Interviewer: An arginine stands out among the hydrophobic side chains on one helical face of our target, maltokinase. The target sequence is: MPQPAVRDVAGMLRSFDYAGRSVDPRQPDWAVRCRAAYCSGYGEAAGRDPRTEPVLLRAYETDKAVYEVLYEARHRPEWLPVPMAAVRRLATADPAA

The starting design, an 84-residue minibinder, is: MEDEKEFIKELIKNLKQLKIIKKDEIDINEVISLLLKVIEFIAKVDFDREDKIEMLEYLVDAAEELDEEKSEKVKKKAEKLKNS

Modelled complex:
Amino acid sequence: MPQPAVRDVAGMLRSFDYAGRSVDPRQPDWAVRCRAAYCSGYGEAAGRDPRTEPVLLRAYETDKAVYEVLYEARHRPEWLPVPMAAVRRLATADPAA
Amino acid sequence: MEDEKEFIKELIKNLKQLKIIKKDEIDINEVISLLLKVIEFIAKVDFDREDKIEMLEYLVDAAEELDEEKSEKVKKKAEKLKNS
């Protein structure tokens, strides 16, 4: 899978974490389900599930999540829990799921 | 930032900032774990040898600055990649 495509997927995964707070901040599973469904749908459309490149996908999502922490800490501290949760998830060597 | 070297340098810099800004919420083991994963990413990117070594040395320096003792794991992983 080309690196730019995986980078675009990583960006979309970040959007689900943020949207999940707007839908219901007490439904953490919503974002998990959306990320999995998006990757599956992407795989059907593009011919390859981006989770088959977990090292690349994780690195690109980590970059975005870390940037979000720094941004929210400065500009929107009440949003900070969203990217902080992602950083912790990414740090635990979450397998491709 | 589209340059792969710049991407890696910025990611490492921002990982260091996590420890500074969120000291009470991010423990050092989480940051070290993410740095180990960046080494895996460097291995996957098609850098030439000189650029790969440069990125790994930058990463190891960041790890040592954060925690000398816990950086040993990072140094060992980086050395394996430099020699492969």

How do they meet?

Designer: Every structure and binding outcome here is a computed prediction, with nothing measured experimentally. The binder's first helix lies along target residues Y60 to L70, a loop passes target L80 and M84, and the second helix covers target V55, A91 and that arginine, R58. Each design mutates the best one so far, which we call the baseline.

Interviewer: In the binder's second helix, E40 forms a salt bridge with target R58, and K44 rests on target V55. Do E40->Q and K44->G reduce affinity?

Designer: Yes, they sharply reduce predicted affinity, so the baseline stands. No reliable bound arrangement emerges. Losing the charge pair could matter, as could putting flexible glycine in a helix.

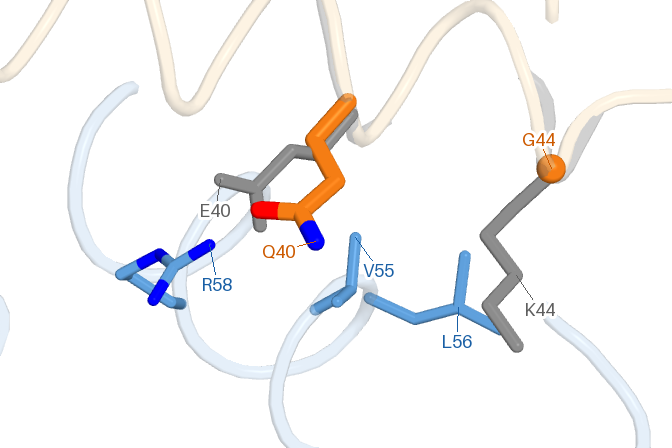
E40->Q and K44->G are laid onto the earlier pose, with old side chains gray, new ones orange, and target V55, L56 and R58 blue. In every panel, a dashed line is a polar contact in that particular model; the discussion ignores those that don't recur across predictions.

Interviewer: Binder L11 touches target T62 and D63, while binder L34 sits against T62, L90 and A91. Could L11->A with L34->I give a tighter hold?

Designer: No, the predicted hold is far looser, and the binder cannot be placed with confidence. Shortening one leucine and moving the other's branch point may spoil the fit around target T62.

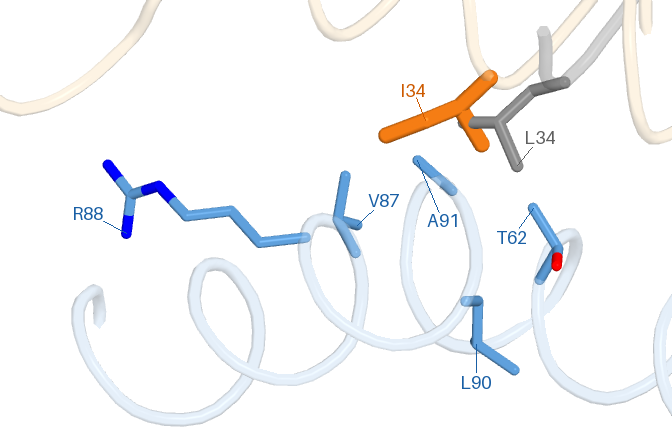
L34->I is shown with target T62, L90 and A91.

Interviewer: Binder K37, in the second helix, contacts target R58 and A93 and hydrogen-bonds to the A91 backbone. Is K37->N tolerated without loss of affinity?

Designer: Yes, and predicted affinity even improves, making this the baseline. N37 still touches target R58 and bonds to the L90 backbone, though binder I26 leaves target M84. Removing a positive charge beside the arginine probably helps.

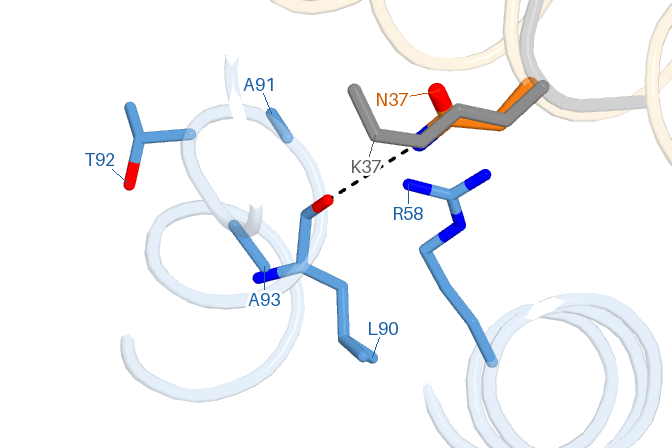
K37->N is shown with target R58, L90, A91 and A93.

Interviewer: Binder E4, early in the first helix, has no consistent target contact. Does E4->I reduce affinity?

Designer: Yes, modelled affinity falls, so E4 stays. The isoleucine only grazes target Q3, and binder I26 regains target M84. These contacts do not explain the loss.

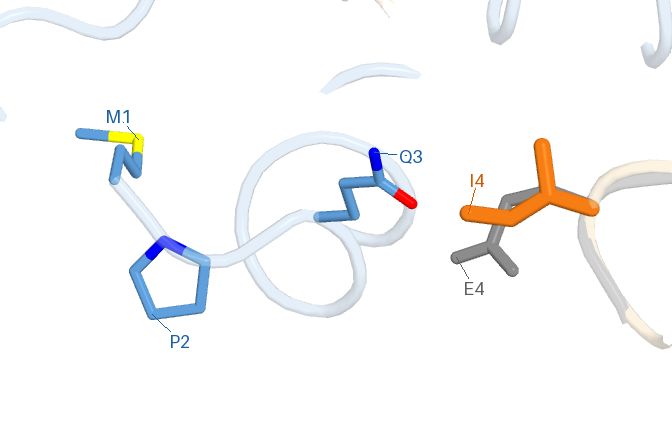
E4->I is shown with target M1, P2 and Q3.

Interviewer: Binder F7 lies against target Y60 and D63, binder E10 has no regular partner, and binder S33 bonds to the target's A91 backbone. Could F7->L, E10->S and S33->N tighten the hold?

Designer: Yes, the predicted hold is tighter, and all three enter the baseline. L7 and N33 keep those partners, while S10 still lacks one. Binder E4 gains a hydrogen bond to target Y60, and binder L11 and L15 reach target V66. The first helix may seat better, but no single mutation can take the credit.

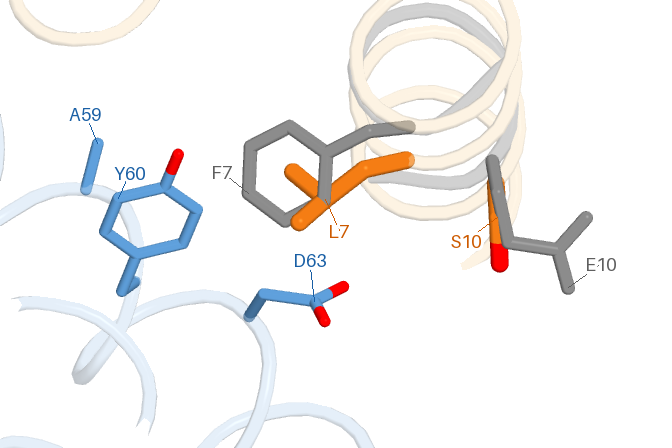
F7->L and E10->S are shown with target A59, Y60 and D63.

Interviewer: In the binder's loop, K22 leans on target L80. Is K22->R tolerated?

Designer: Yes, with predicted affinity about unchanged, so the baseline keeps K22. The arginine just brushes target A73 and L80, suggesting that either long, positive side chain serves here.

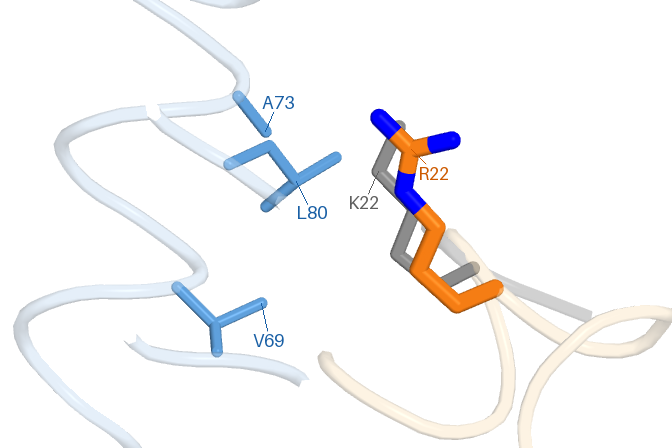
K22->R is shown with target V69, A73 and L80.

Interviewer: Binder L18 contacts target V66 and V69, binder E30 contacts A91, and binder V45 skims Q3 and L56. Do L18->Y, E30->I and V45->A reduce affinity?

Designer: Yes, computed affinity drops steeply, and none is kept. Y18 meets target V69 and M84, I30 meets R88, and A45 has no lasting contact. Other contacts rearrange, with binder L11 losing target V66. Tyrosine may be too bulky for the leucine's place, though its effect is not isolated.

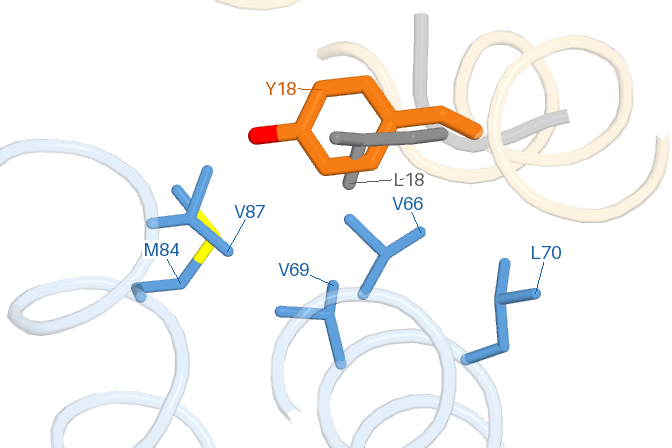
L18->Y is shown with target V66, V69 and M84.

Interviewer: Binder N14 touches target L70, binder I26 touches M84, and binder K44 touches V55 and L56. Could N14->V, I26->Y and K44->F give a tighter hold?

Designer: No, a much looser hold is predicted, and the baseline stays. Without a trustworthy bound structure, contacts cannot tell us which mutation is responsible.

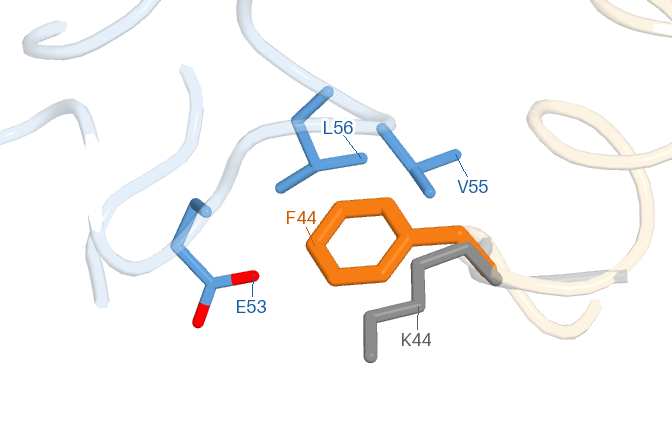
K44->F is laid onto the earlier pose beside target E53, V55 and L56.

Interviewer: Binder F41, in the second helix, covers target L56, A59 and Y60. Is F41->W tolerated without loss of affinity?

Designer: Yes, expected affinity is about the same, and F41 remains. Tryptophan keeps target A59 and Y60 but loses L56, while binder L7 loses target Y60 and D63. The larger ring seems to fit without adding anything overall.

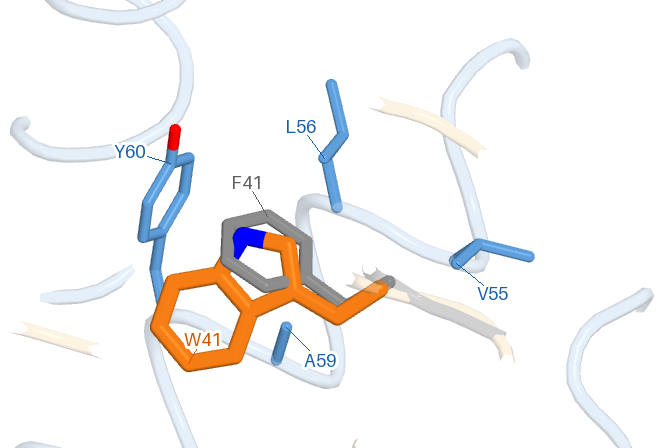
F41->W is shown with target L56, A59 and Y60.

Interviewer: Binder N14 still rests on target L70, and binder K44 on V55 and L56. Do N14->R and K44->Y reduce affinity?

Designer: No, they raise predicted affinity, and both join the baseline. R14 forms a salt bridge with target D63, bonds to its backbone, and lies along V66, Y67 and L70. Y44 touches target V55 and hydrogen-bonds to E53. Binder S10 also bonds to target D63, and binder E4 switches from Y60 to Q3. Both new residues pair a nonpolar surface with a polar tip, which plausibly suits hydrophobic patches bordered by acids.

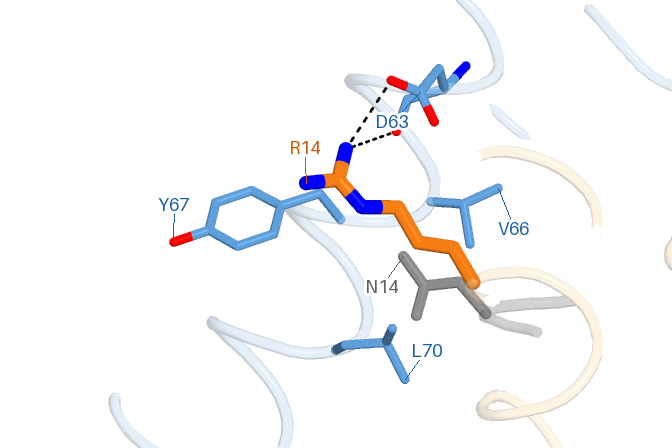
N14->R is shown with target D63, V66, Y67 and L70.

Interviewer: Binder E30 contacts target R88 and A91, binder L34 contacts T62, L90 and A91, and binder N37 bonds to R58 and the L90 backbone. Could E30->L, L34->E and N37->D tighten the hold?

Designer: No, the modelled hold is far looser, so all are dropped. L30 keeps only target R88. E34 bonds to the target's A91 backbone but leaves T62 and L90, and D37 forms a salt bridge with R58 but loses L90. Putting a charge in the leucine's hydrophobic seat may cost more than the new bonds repay.

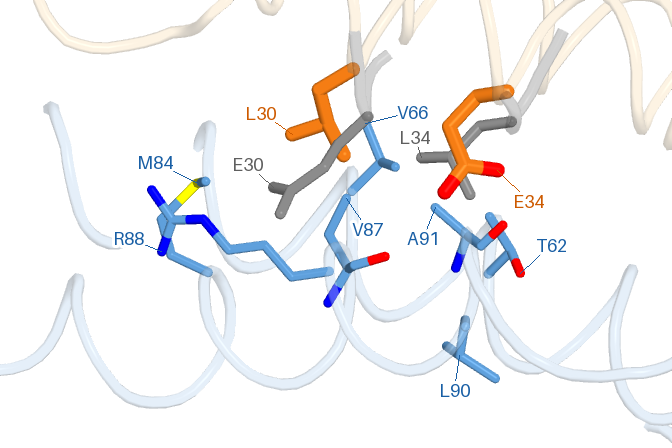
L34->E and E30->L are shown with target T62, R88, L90 and A91.

Interviewer: With binder N37 bonding to target R58 and the L90 backbone, is the reversal N37->K tolerated?

Designer: No, predicted affinity falls, and N37 stays. Lysine touches target R58, L90 and A91 and bonds to the A93 backbone, but its charge sits close to R58. Repulsion would explain why asparagine wins in both directions.

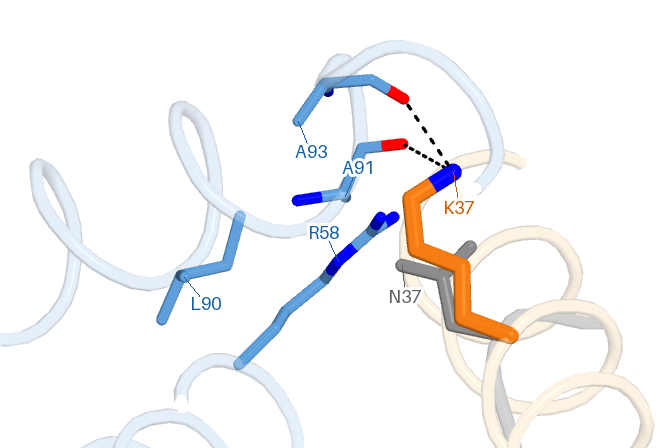
N37->K is shown with target R58, L90, A91 and A93.

Interviewer: Binder E30 lies against target R88 and A91. Does E30->Q reduce affinity?

Designer: Yes, it reduces computed affinity, so E30 is retained. Glutamine keeps both partners, although binder L34 loses target T62. The acid may offer a useful attraction to R88 even without a direct salt bridge.

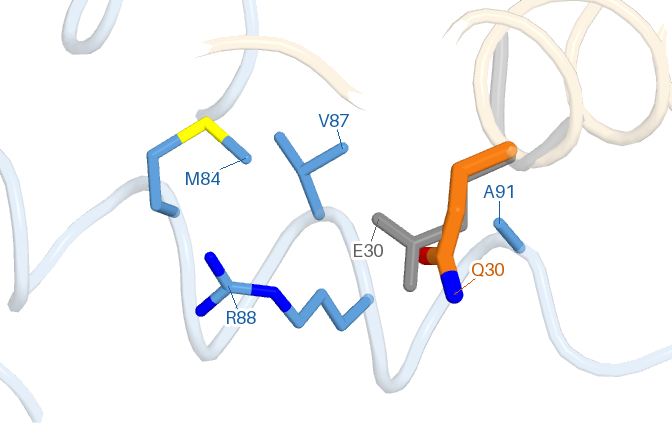
E30->Q is shown with target R88 and A91.

Interviewer: Binder Y44 bonds to target E53 and rests on V55. Could Y44->F give a tighter hold?

Designer: No, the predicted hold is much looser. The ring still meets target V55, but the E53 bond disappears, and binder E4 loses target Q3. Since only a hydroxyl is removed, its hydrogen bond probably matters.

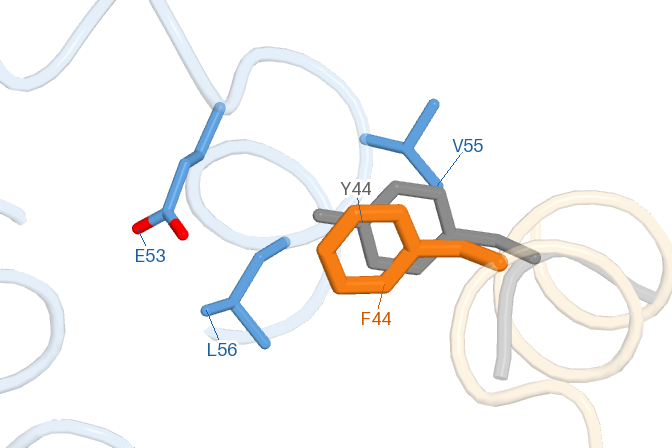
Y44->F is shown with target E53, V55 and L56.

Interviewer: The baseline keeps Y44 against target E53 and V55, then. Is Y44->D tolerated?

Designer: No, modelled affinity declines, and tyrosine stays. Aspartate hardly reaches target V55 and makes no bond to E53, so it seems to fill neither role. The contacts do not explain why phenylalanine fares worse still.

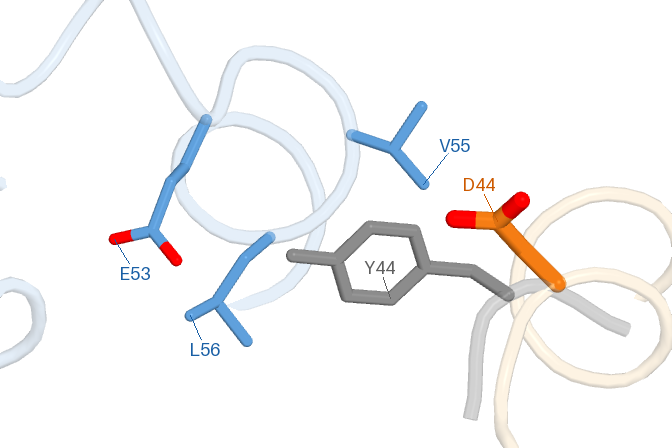
Y44->D is shown with target E53, V55 and L56.

Interviewer: Binder R14 pairs with target D63 and touches V66, Y67 and L70. Binder E40 pairs with R58, and binder F41 covers V55, L56 and A59. Do R14->H, E40->K and F41->M reduce affinity?

Designer: Yes, predicted affinity is lower, and the baseline holds. H14 keeps the same neighbours and a hydrogen bond to target D63, K40 turns to target P95, and M41 touches V55, R58 and A59. Both salt bridges vanish, a likely cause that cannot be separated from the lost phenyl ring.

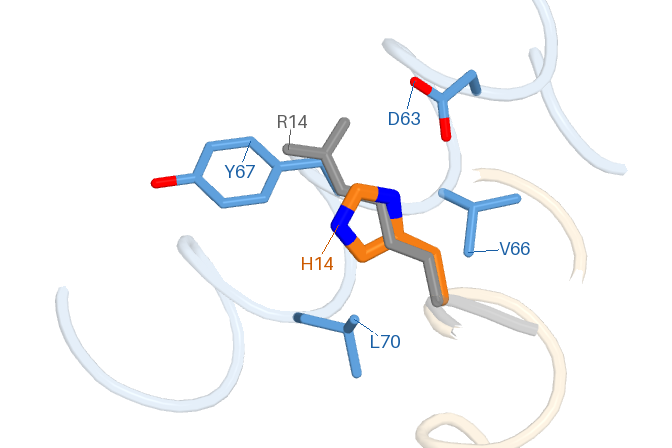
R14->H is shown with target D63, V66, Y67 and L70.

Interviewer: Binder E4 bonds to target Q3, binder L18 covers V66, V69 and L70, and binder E40 pairs with R58. Could E4->L, L18->I and E40->Q tighten the hold?

Designer: No, the expected hold is far looser, and none carries forward. L4 grazes target Y60, I18 keeps the leucine's partners, and Q40 makes only a hydrogen bond to target R58. Binder R14 also loses its packing and backbone bond with target D63. Several weakened polar contacts may add up.

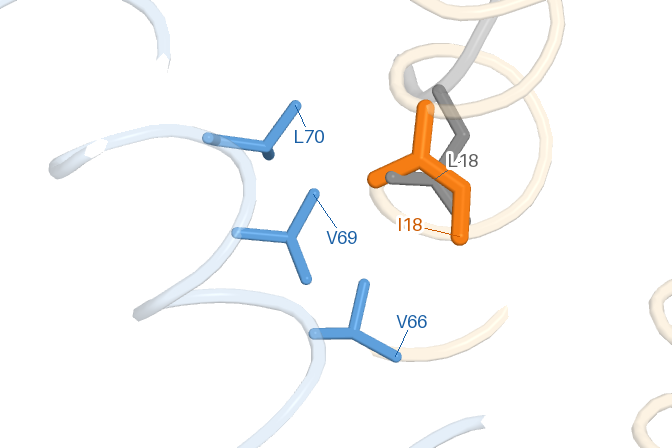
L18->I is shown with target V66, V69 and L70.

Interviewer: Binder R14 spans target D63, V66, Y67 and L70, and binder L34 sits against T62, L90 and A91. Are R14->V and L34->V tolerated?

Designer: No, predicted affinity drops greatly, leaving no dependable pose and the baseline unchanged. Valine is short and a poor helix former, so it may underfill either site, and it cannot pair with target D63.

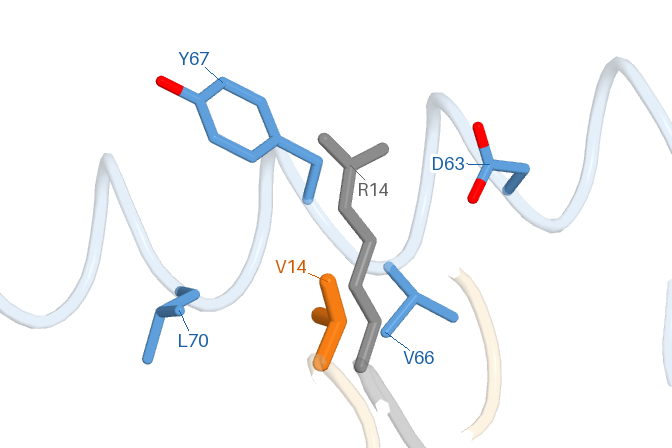
R14->V is shown with target D63, V66, Y67 and L70.

Interviewer: Which design comes out best overall?

Designer: The one carrying F7->L, E10->S, N14->R, S33->N, K37->N and K44->Y. It is predicted to bind far better than the start, with a confidently modelled interface. Its sequence is: MEDEKELIKSLIKRLKQLKIIKKDEIDINEVINLLLNVIEFIAYVDFDREDKIEMLEYLVDAAEELDEEKSEKVKKKAEKLKNS

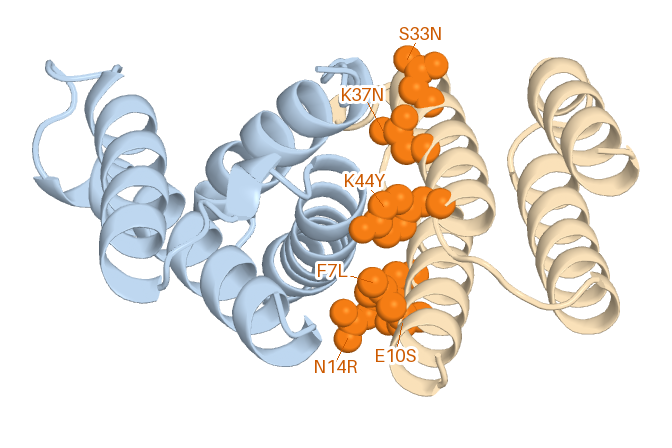
The final complex shows the target in pale blue and the binder in pale orange, with side chains that differ from the start as orange spheres.

Interviewer: What does this target want from a binder?

Designer: The predictions favor a hydrophobic middle made of binder L7, L11, L18, L34 and F41, covering target A59, T62, V66, V69 and L90. Tryptophan is accepted at binder position 41, as is arginine at loop position 22, without gain.

Around that middle, they favor matched polar groups. Single mutations support binder Y44 with its hydroxyl toward target E53, neutral N37 beside target R58, and acidic E30 near target R88. Combined mutations suggest binder R14 for target D63 and binder E40 for target R58.

They disfavor lysine at binder position 37, phenylalanine or aspartate at 44, and isoleucine at 4. Less certainly, since other mutations accompany them, they disfavor valine at 14, losing the acid at 40, and replacing the leucines at 11, 18 and 34.